# Designing a minibinder for shikimate kinase

The target is a shikimate kinase from Phycisphaerales, possibly a single domain of it.

Target sequence: MTARRPHLLLIGLRGSGKSTAGRRLAERAREAFTDLDREVLSHLRCTTVAEVWETLGEPAFRRAETEVLGTLLAGHPGIIALGGGTPTAPGAADLISEARASGRVRVVYLRCQPNELAARLRGAVGPDRPPLLGTDALTEMEEVFNRRDGLYQRLADVVIEGMASIEETVDGVERAWSGGQ

The starting binder has 66 residues in three helices: MEEESEYEVLRRVLRRFRRAFRRSGGDEERLRRLERRVIERFLDHGGEAFPFIVEELEALIRELES

Co-folded model of the target and the binder:
């Protein structure tokens, strides 16, 4: 029996760079990259979160997050980026913990401070009027971070602190995945 | 009586915002982008974001209707 490389699971808040780092590493490693939110939309036969919101509702989205994650973790190993809220979906944290304990997944938390995340979200605003920037974006991000940071740290095998270059981040994630313990 | 969930409240406030935005002559593509950002923010940030989102939407509705 040949040892299999585990799934790589990237967790963290919006703006932490999960998709960018995951996609770049997948290209380097010639492995599949999966954006869980996109797979959830496909599973629900919807094209946008707005469609899910209007036709099925948030509870259906949360149930689908856990179901889709379970299906992915039972399949061929790859690199998966989770939405910021996915680890809080019903049953998701337990699913991740069980998969980690069994060696099926390696969990990496891209940890960024609230002020960095808030700044990244403000910089990403397009030509739209900024009132939906969240004029209290730092306060909101602090609340979200304080609620989630402990959970993300408990789920993770490796925590990569923010402010590293994307190249340093990808290198660190690769080490965590490719044989680092 | 049964209390509304944060999702149910936000869904109702978003419908009010959509109506006000359209009545003000707003661009449909812009409306869809704004709605998507709100929904994504709530899905990612959960209950911690809910009061900030609702307060911002209600302020925008008031401005559009004034």
């Amino acid at each position: 029996m040949t040892a299999r490389r585990p799934h790589l699971l990237l967790i963290g808040l919006r703006g932490s760079g999960k998709s960018t780092a995951g996609r770049r590493l997948a290209e380097r490693a010639r492995e599949a990259f999966t954006d869980l939110d996109r797979e959830v939309l496909s599973h629900l036969r919807c094209t946008t979160v707005a469609e899910v919101w209007e036709t099925l509702g948030e509870p259906a989205f949360r149930r689908a997050e856990t179901e889709v994650l379970g299906t992915l973790l039972a399949g061929h190993p790859g690199i998966i980026a989770l939405g910021g809220g996915t680890p809080t979906a019903p049953g998701a944290a337990d699913l991740i913990s069980e998969a980690r304990a069994s060696g099926r997944v390696r969990v990496v938390y891209l940890r960024c401070q609230p002020n960095e995340l808030a700044a990244r979200l403000r910089g990403a605003v397009g030509p739209d009027r900024p009132p939906l920037l969240g004029t209290d974006a730092l306060t909101e991000m602090e609340e979200v971070f304080n609620r989630r940071d402990g959970l993300y740290q408990r789920l993770a095998d490796v925590v990569i602190e923010g402010m590293a270059s994307i190249e340093e981040t990808v290198d660190g994630v690769e080490r965590a995945w490719s044989g680092g313990q | 009586m049964e209390e509304e969930s944060e999702y149910e409240v936000l869904r109702r406030v978003l419908r009010r915002f959509r109506r006000a935005f359209r009545r003000s002559g707003g661009d449909e593509e812009r409306l869809r982008r704004l709605e998507r950002r709100v929904i994504e923010r709530f899905l990612d940030h959960g209950g911690e974001a809910f009061p900030f989102i609702v307060e911002e939407l209600e302020a925008l509705i008031r401005e559009l209707e004034s």

The site spans helical residues, including V49, W53, E140 and R147, and loop residues, including R14, G85 and L132. Such names always denote target residues; binder residues go by position.

All structures and effects here are predicted, and none is measured. Each variant is compared with the baseline, the best design so far, which carries forward unless replaced.

## E to K at positions 40 and 48

What does reversing two charges, in helix 2 and the following loop, do?

Result: Predicted affinity is far lower. Position 48 loses its salt bridge to R147 and packing on E143 and V144, position 40 leaves V49, and the binder shifts. Lysine probably suits this arginine-rich site poorly.

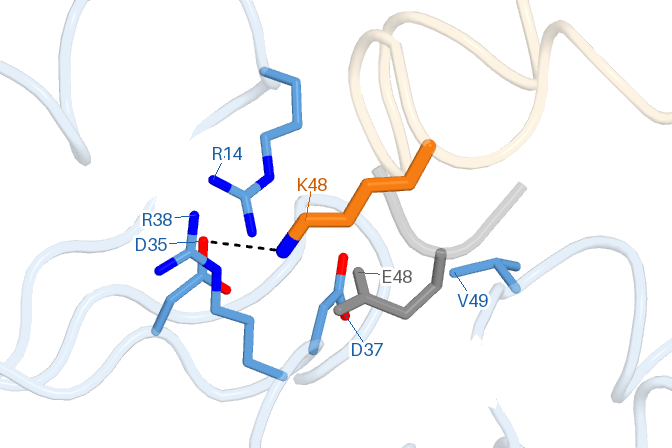
E to K at position 48 near R14, D35 and R38, with the old binder overlaid on the new pose (old side chain gray, new orange, target blue). The close-ups each come from a single predicted structure, whose polar contacts are dashed; only those that persist from model to model count as bonds in the text.

## L to G at position 43, E to R at position 63

How does trimming helix 2 while reversing a helix 3 charge play out?

Result: The variant ranks far worse. No reliable pose emerges. The leucine lies against V49 and F61, whereas position 63 has no stable contact, so lost hydrophobic packing is the likelier cause.

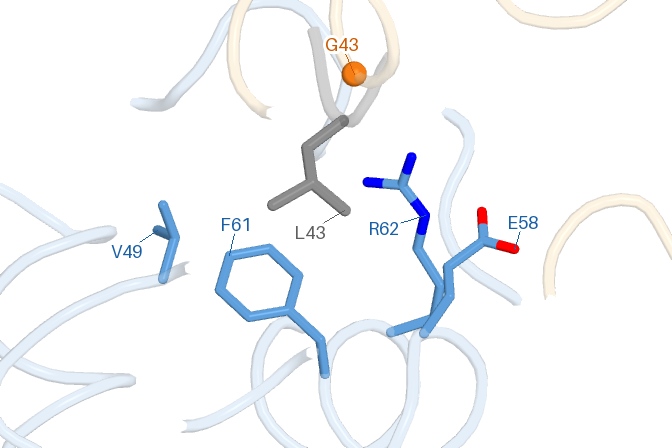
L to G at position 43, overlaid on the earlier pose, near V49 and F61.

## H to A at position 45, E to I at position 63

What follows when two polar side chains turn nonpolar?

Result: This is a poorer predicted binder. Alanine still touches V144 but cannot make histidine's hydrogen bond to E140, a plausible cost. Position 63 stays off the target.

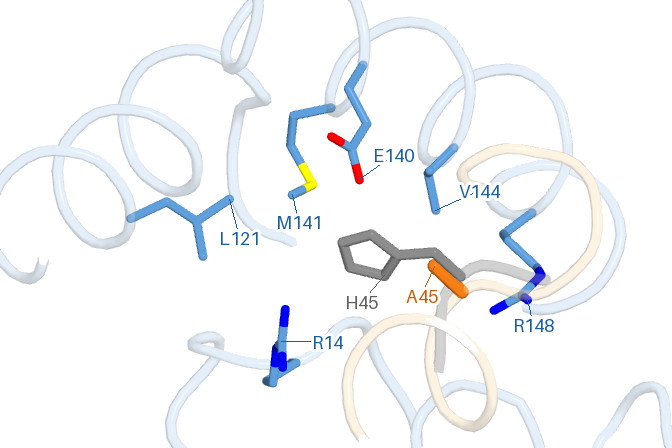
H to A at position 45, near E140, V144 and R148.

## R to Y at position 11, E to Q at position 56

What does removing a charge from each outer helix do?

Result: The variant ranks worse. Tyrosine rests on W53, as arginine does. Glutamine trades packing on L132 for packing on L133 and hydrogen bonds to both backbones. These contacts do not explain the decline.

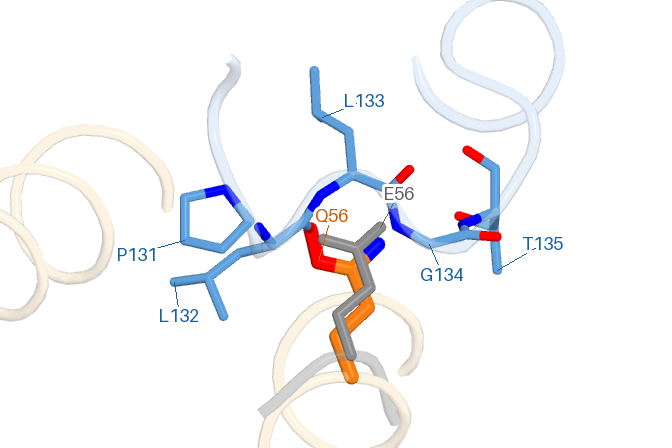
E to Q at position 56, near L132 and L133.

## D to P at position 44, E to Q at position 48

How do neutral replacements fare around the end of helix 2?

Result: The pair is predicted to be severely damaging. Aspartate's salt bridge to R14 and backbone bonds to G85 and R148 give way to proline packing on V49. Proline lacks a backbone NH and may distort the helix. Glutamine hydrogen-bonds to R147 and R148 but forfeits the R147 salt bridge.

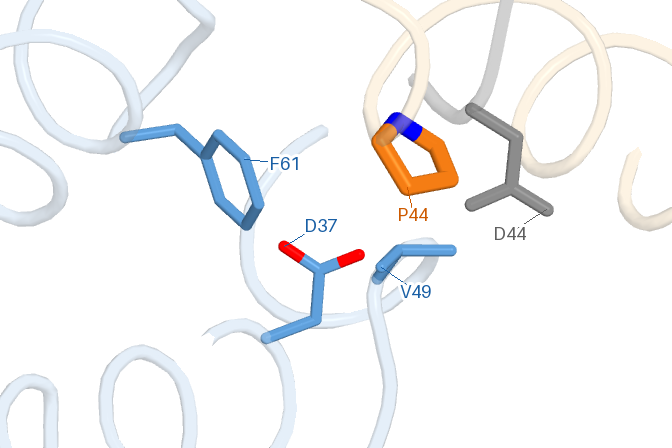
D to P at position 44 near D37 and V49, with the old binder overlaid on the new pose.

## L to I at position 34, G to L at position 46

What comes of reshaping a helix 2 leucine and enlarging a loop residue?

Result: This variant is expected to be a weaker binder. It adopts another pose, with position 34 off L132 and the new leucine against D35 and D37. The loop may need glycine's small size or flexibility.

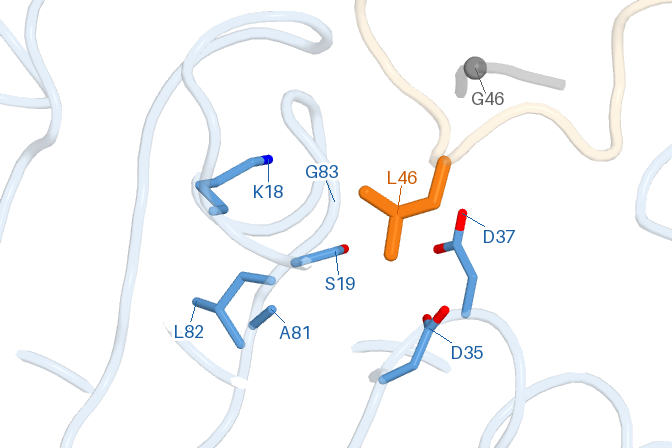
G to L at position 46 near D35 and D37, with the old binder overlaid on the new pose.

## L to I at position 10, I to L at position 39

What happens when helices 1 and 2 exchange isomers?

Result: Predicted affinity is much lower. Position 10 loses W53, and position 39 keeps A50 and W53 but loses V49. Size and hydrophobicity are unchanged, suggesting that branching matters.

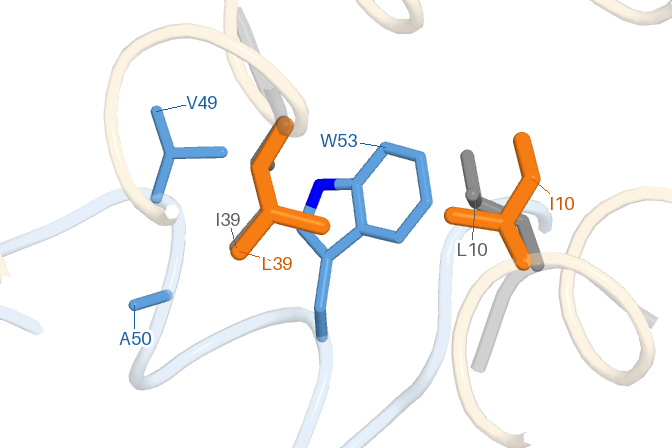
L to I at position 10 and I to L at position 39, near V49, A50 and W53.

## R to E at position 30, L to K at position 60

How do new charges in helices 2 and 3 fare?

Result: The pair is predicted to be tolerated, ranking about level, and the baseline stays. Position 30 has no lasting contact either way. Lysine gives up leucine's packing on L132, which therefore seems dispensable.

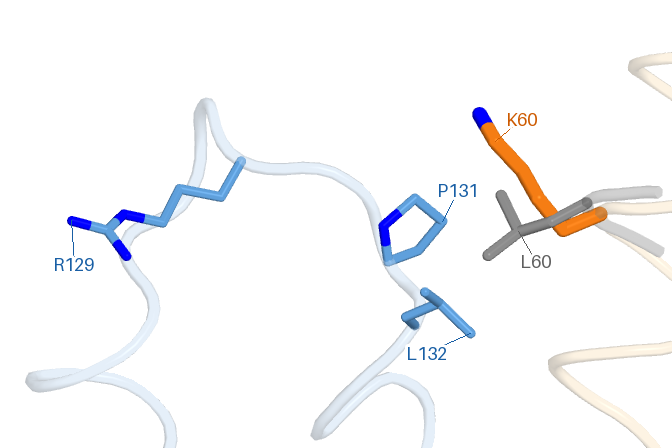
L to K at position 60, near P131 and L132.

## R to K at position 41, L to D at position 43

What does one conservative and one drastic substitution in helix 2 do?

Result: This is a far poorer predicted binder. Its placement is uncertain. The baseline's arginine pairs with E140, which lysine might also manage; a carboxylate facing hydrophobic V49 and F61 looks harder to accommodate.

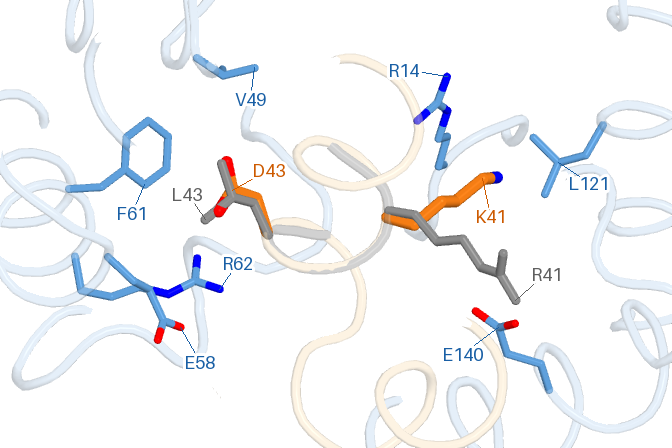
R to K at position 41 and L to D at position 43, overlaid on the earlier pose, near V49, F61 and E140.

## E to Y at position 40, L to Y at position 43

What do two aromatic rings on helix 2 bring?

Result: The variant ranks worse. Position 40 still touches V49, while position 43 adds W53 and E58 to its partners. The contacts show no clear loss; bulk or the missing negative charge may be responsible.

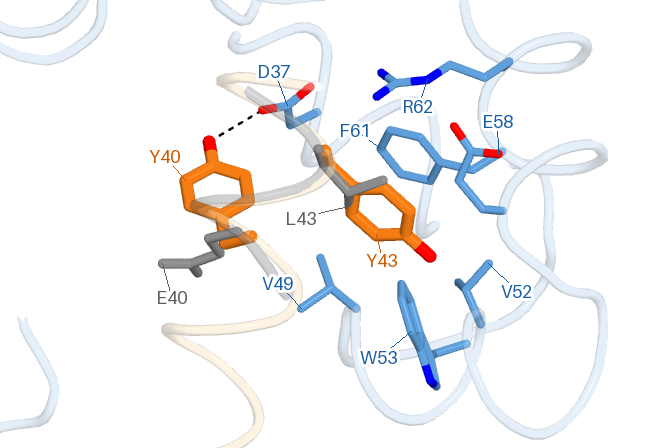
E to Y at position 40 and L to Y at position 43, near V49, W53 and F61.

## D to Q at position 44, E to Y at position 48

How do an amide and a ring compare with these two acids?

Result: Predicted affinity is lower. Glutamine hydrogen-bonds to D37 and the G84 backbone, and tyrosine lies on V144 and R147. These apparently cannot offset losing the R14 and R147 salt bridges and the G85 bond.

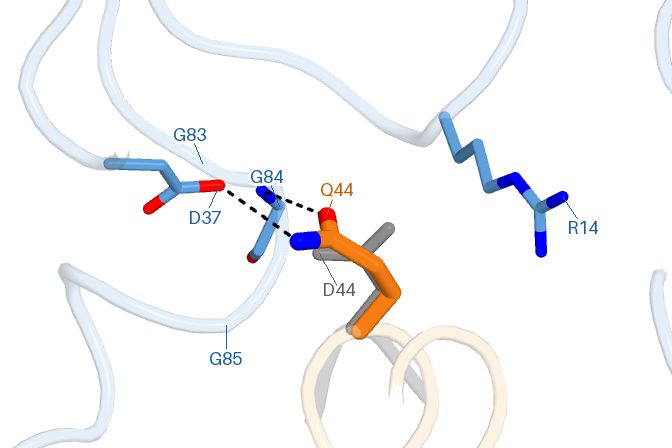
D to Q at position 44, near R14, D37 and G84.

## Y to F at position 7, D to Y at position 44

What follows from removing a helix 1 hydroxyl and adding a helix 2 ring?

Result: The variant is expected to be a much weaker binder. Phenylalanine preserves the packing around W53 but drops the hydrogen bond to its backbone. Tyrosine touches R14 and D37 without aspartate's salt bridge or G85 bond. Either loss could contribute.

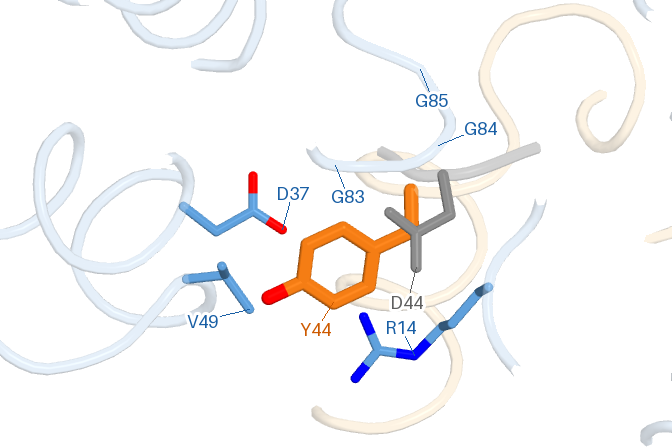
D to Y at position 44, near R14, D37 and G85.

## R to E at position 36, H to N at position 45

What do a charge reversal and a smaller polar residue do in helix 2?

Result: The variant ranks better and becomes the baseline. Where arginine only grazes V49, glutamate packs on T48 and V49 and hydrogen-bonds to the V49 and A50 backbone. Exposed NH groups at a helix start typically welcome a carboxylate. Asparagine, unlike alanine, preserves the E140 hydrogen bond. Position 36 is the likelier source of the gain, though it is not tested alone.

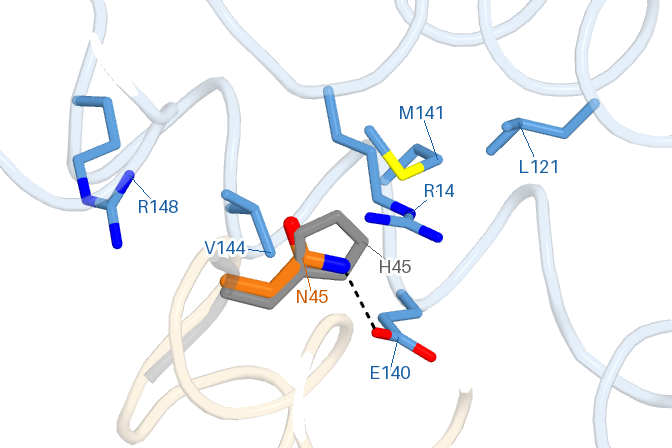
H to N at position 45, near E140 and V144.

## R to D at position 37, F to Y at position 42

How do a further acid and an added hydroxyl on helix 2 fare?

Result: The pair is predicted to be advantageous, and both substitutions enter the baseline. Aspartate forms salt bridges with R14 and R129, where arginine has no steady partner. Tyrosine retains phenylalanine's packing on W53 and E58 and adds a hydrogen bond to E58. Both plausibly help.

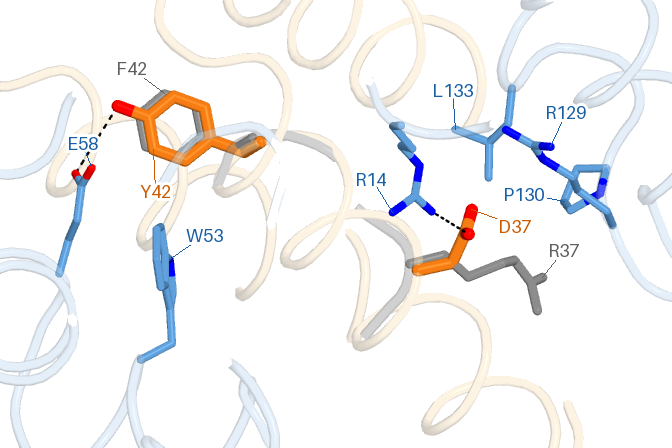
R to D at position 37 and F to Y at position 42, near R14, R129, W53 and E58.

## E to P at position 40, A to E at position 49

What comes of a proline in helix 2 and an acid in helix 3?

Result: This variant ranks far worse. It has no dependable pose. In the baseline, position 40 now pairs with R38, and the alanine sits against E140. Proline could break the bridge and kink the helix, while glutamate could repel E140.

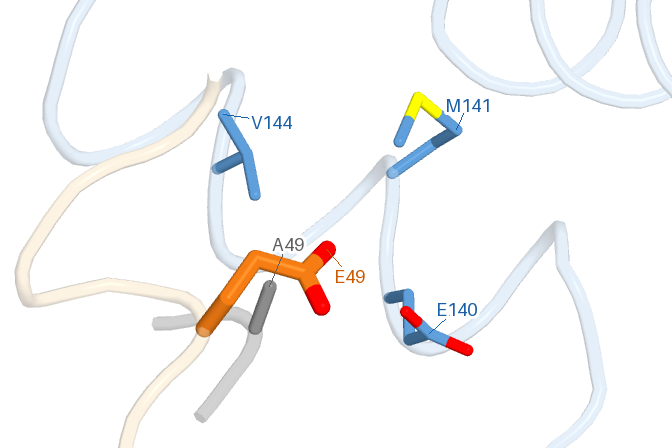
A to E at position 49, near E140 and V144.

## E to R at position 40, Y to M at position 42

How do two long, flexible side chains fare in helix 2?

Result: Predicted affinity is lower. Arginine swaps the R38 salt bridge for one with D37. Methionine keeps W53 but loses both packing and hydrogen bonding with E58, consistent with tyrosine being useful here.

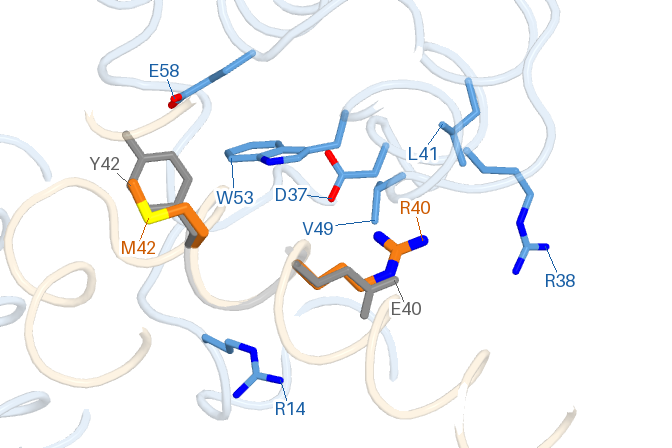
E to R at position 40 and Y to M at position 42, near D37, R38, W53 and E58.

## L to A at position 14, E to R at position 48

What does shortening a helix 1 residue and reversing the loop's charge do?

Result: This is a poorer predicted binder. Alanine gives up only a marginal contact with W53. Arginine preserves the loop's packing but puts a positive charge beside R147 in place of a salt bridge, the more probable cost.

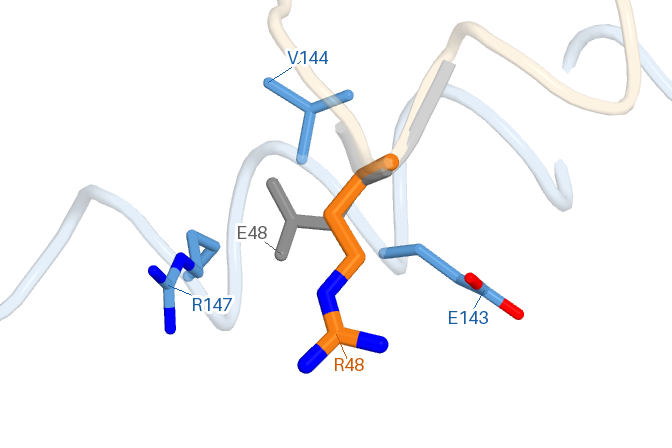
E to R at position 48, near E143, V144 and R147.

## What the predictions favor

The best design combines R to E at position 36, R to D at position 37, F to Y at position 42 and H to N at position 45. It ranks far better than the start, and its interface is confidently predicted.

Final sequence: MEEESEYEVLRRVLRRFRRAFRRSGGDEERLRRLEEDVIERYLDNGGEAFPFIVEELEALIRELES

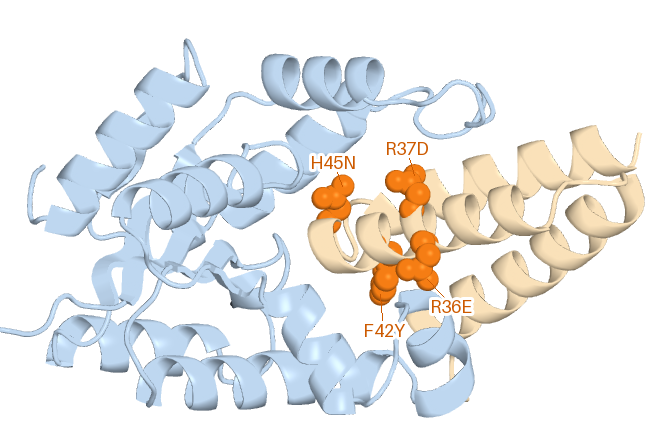
The final complex, target pale blue and binder pale orange, with changed side chains as orange spheres.

Because substitutions come in pairs, preferences at single positions are inferences. The predictions favor acids on helix 2 and the following loop: aspartate at positions 37 and 44 for R14, with the former also reaching R129, glutamate at 40 for R38 and at 48 for R147, and glutamate at 36 for the V49 and A50 backbone.

Around V49, W53 and F61, they favor closely fitted hydrophobic residues: leucine at positions 10 and 43 and isoleucine at 39. Tyrosines at 7 and 42 add hydrogen bonds to their packing. Facing E140, position 45 appears to need a hydrogen-bond donor and position 49 a small neutral residue, while position 60 tolerates a charge.

The changes to avoid are removing or reversing those acidic charges, proline in helix 2, bulk at position 46, and glycine, aspartate or tyrosine at position 43.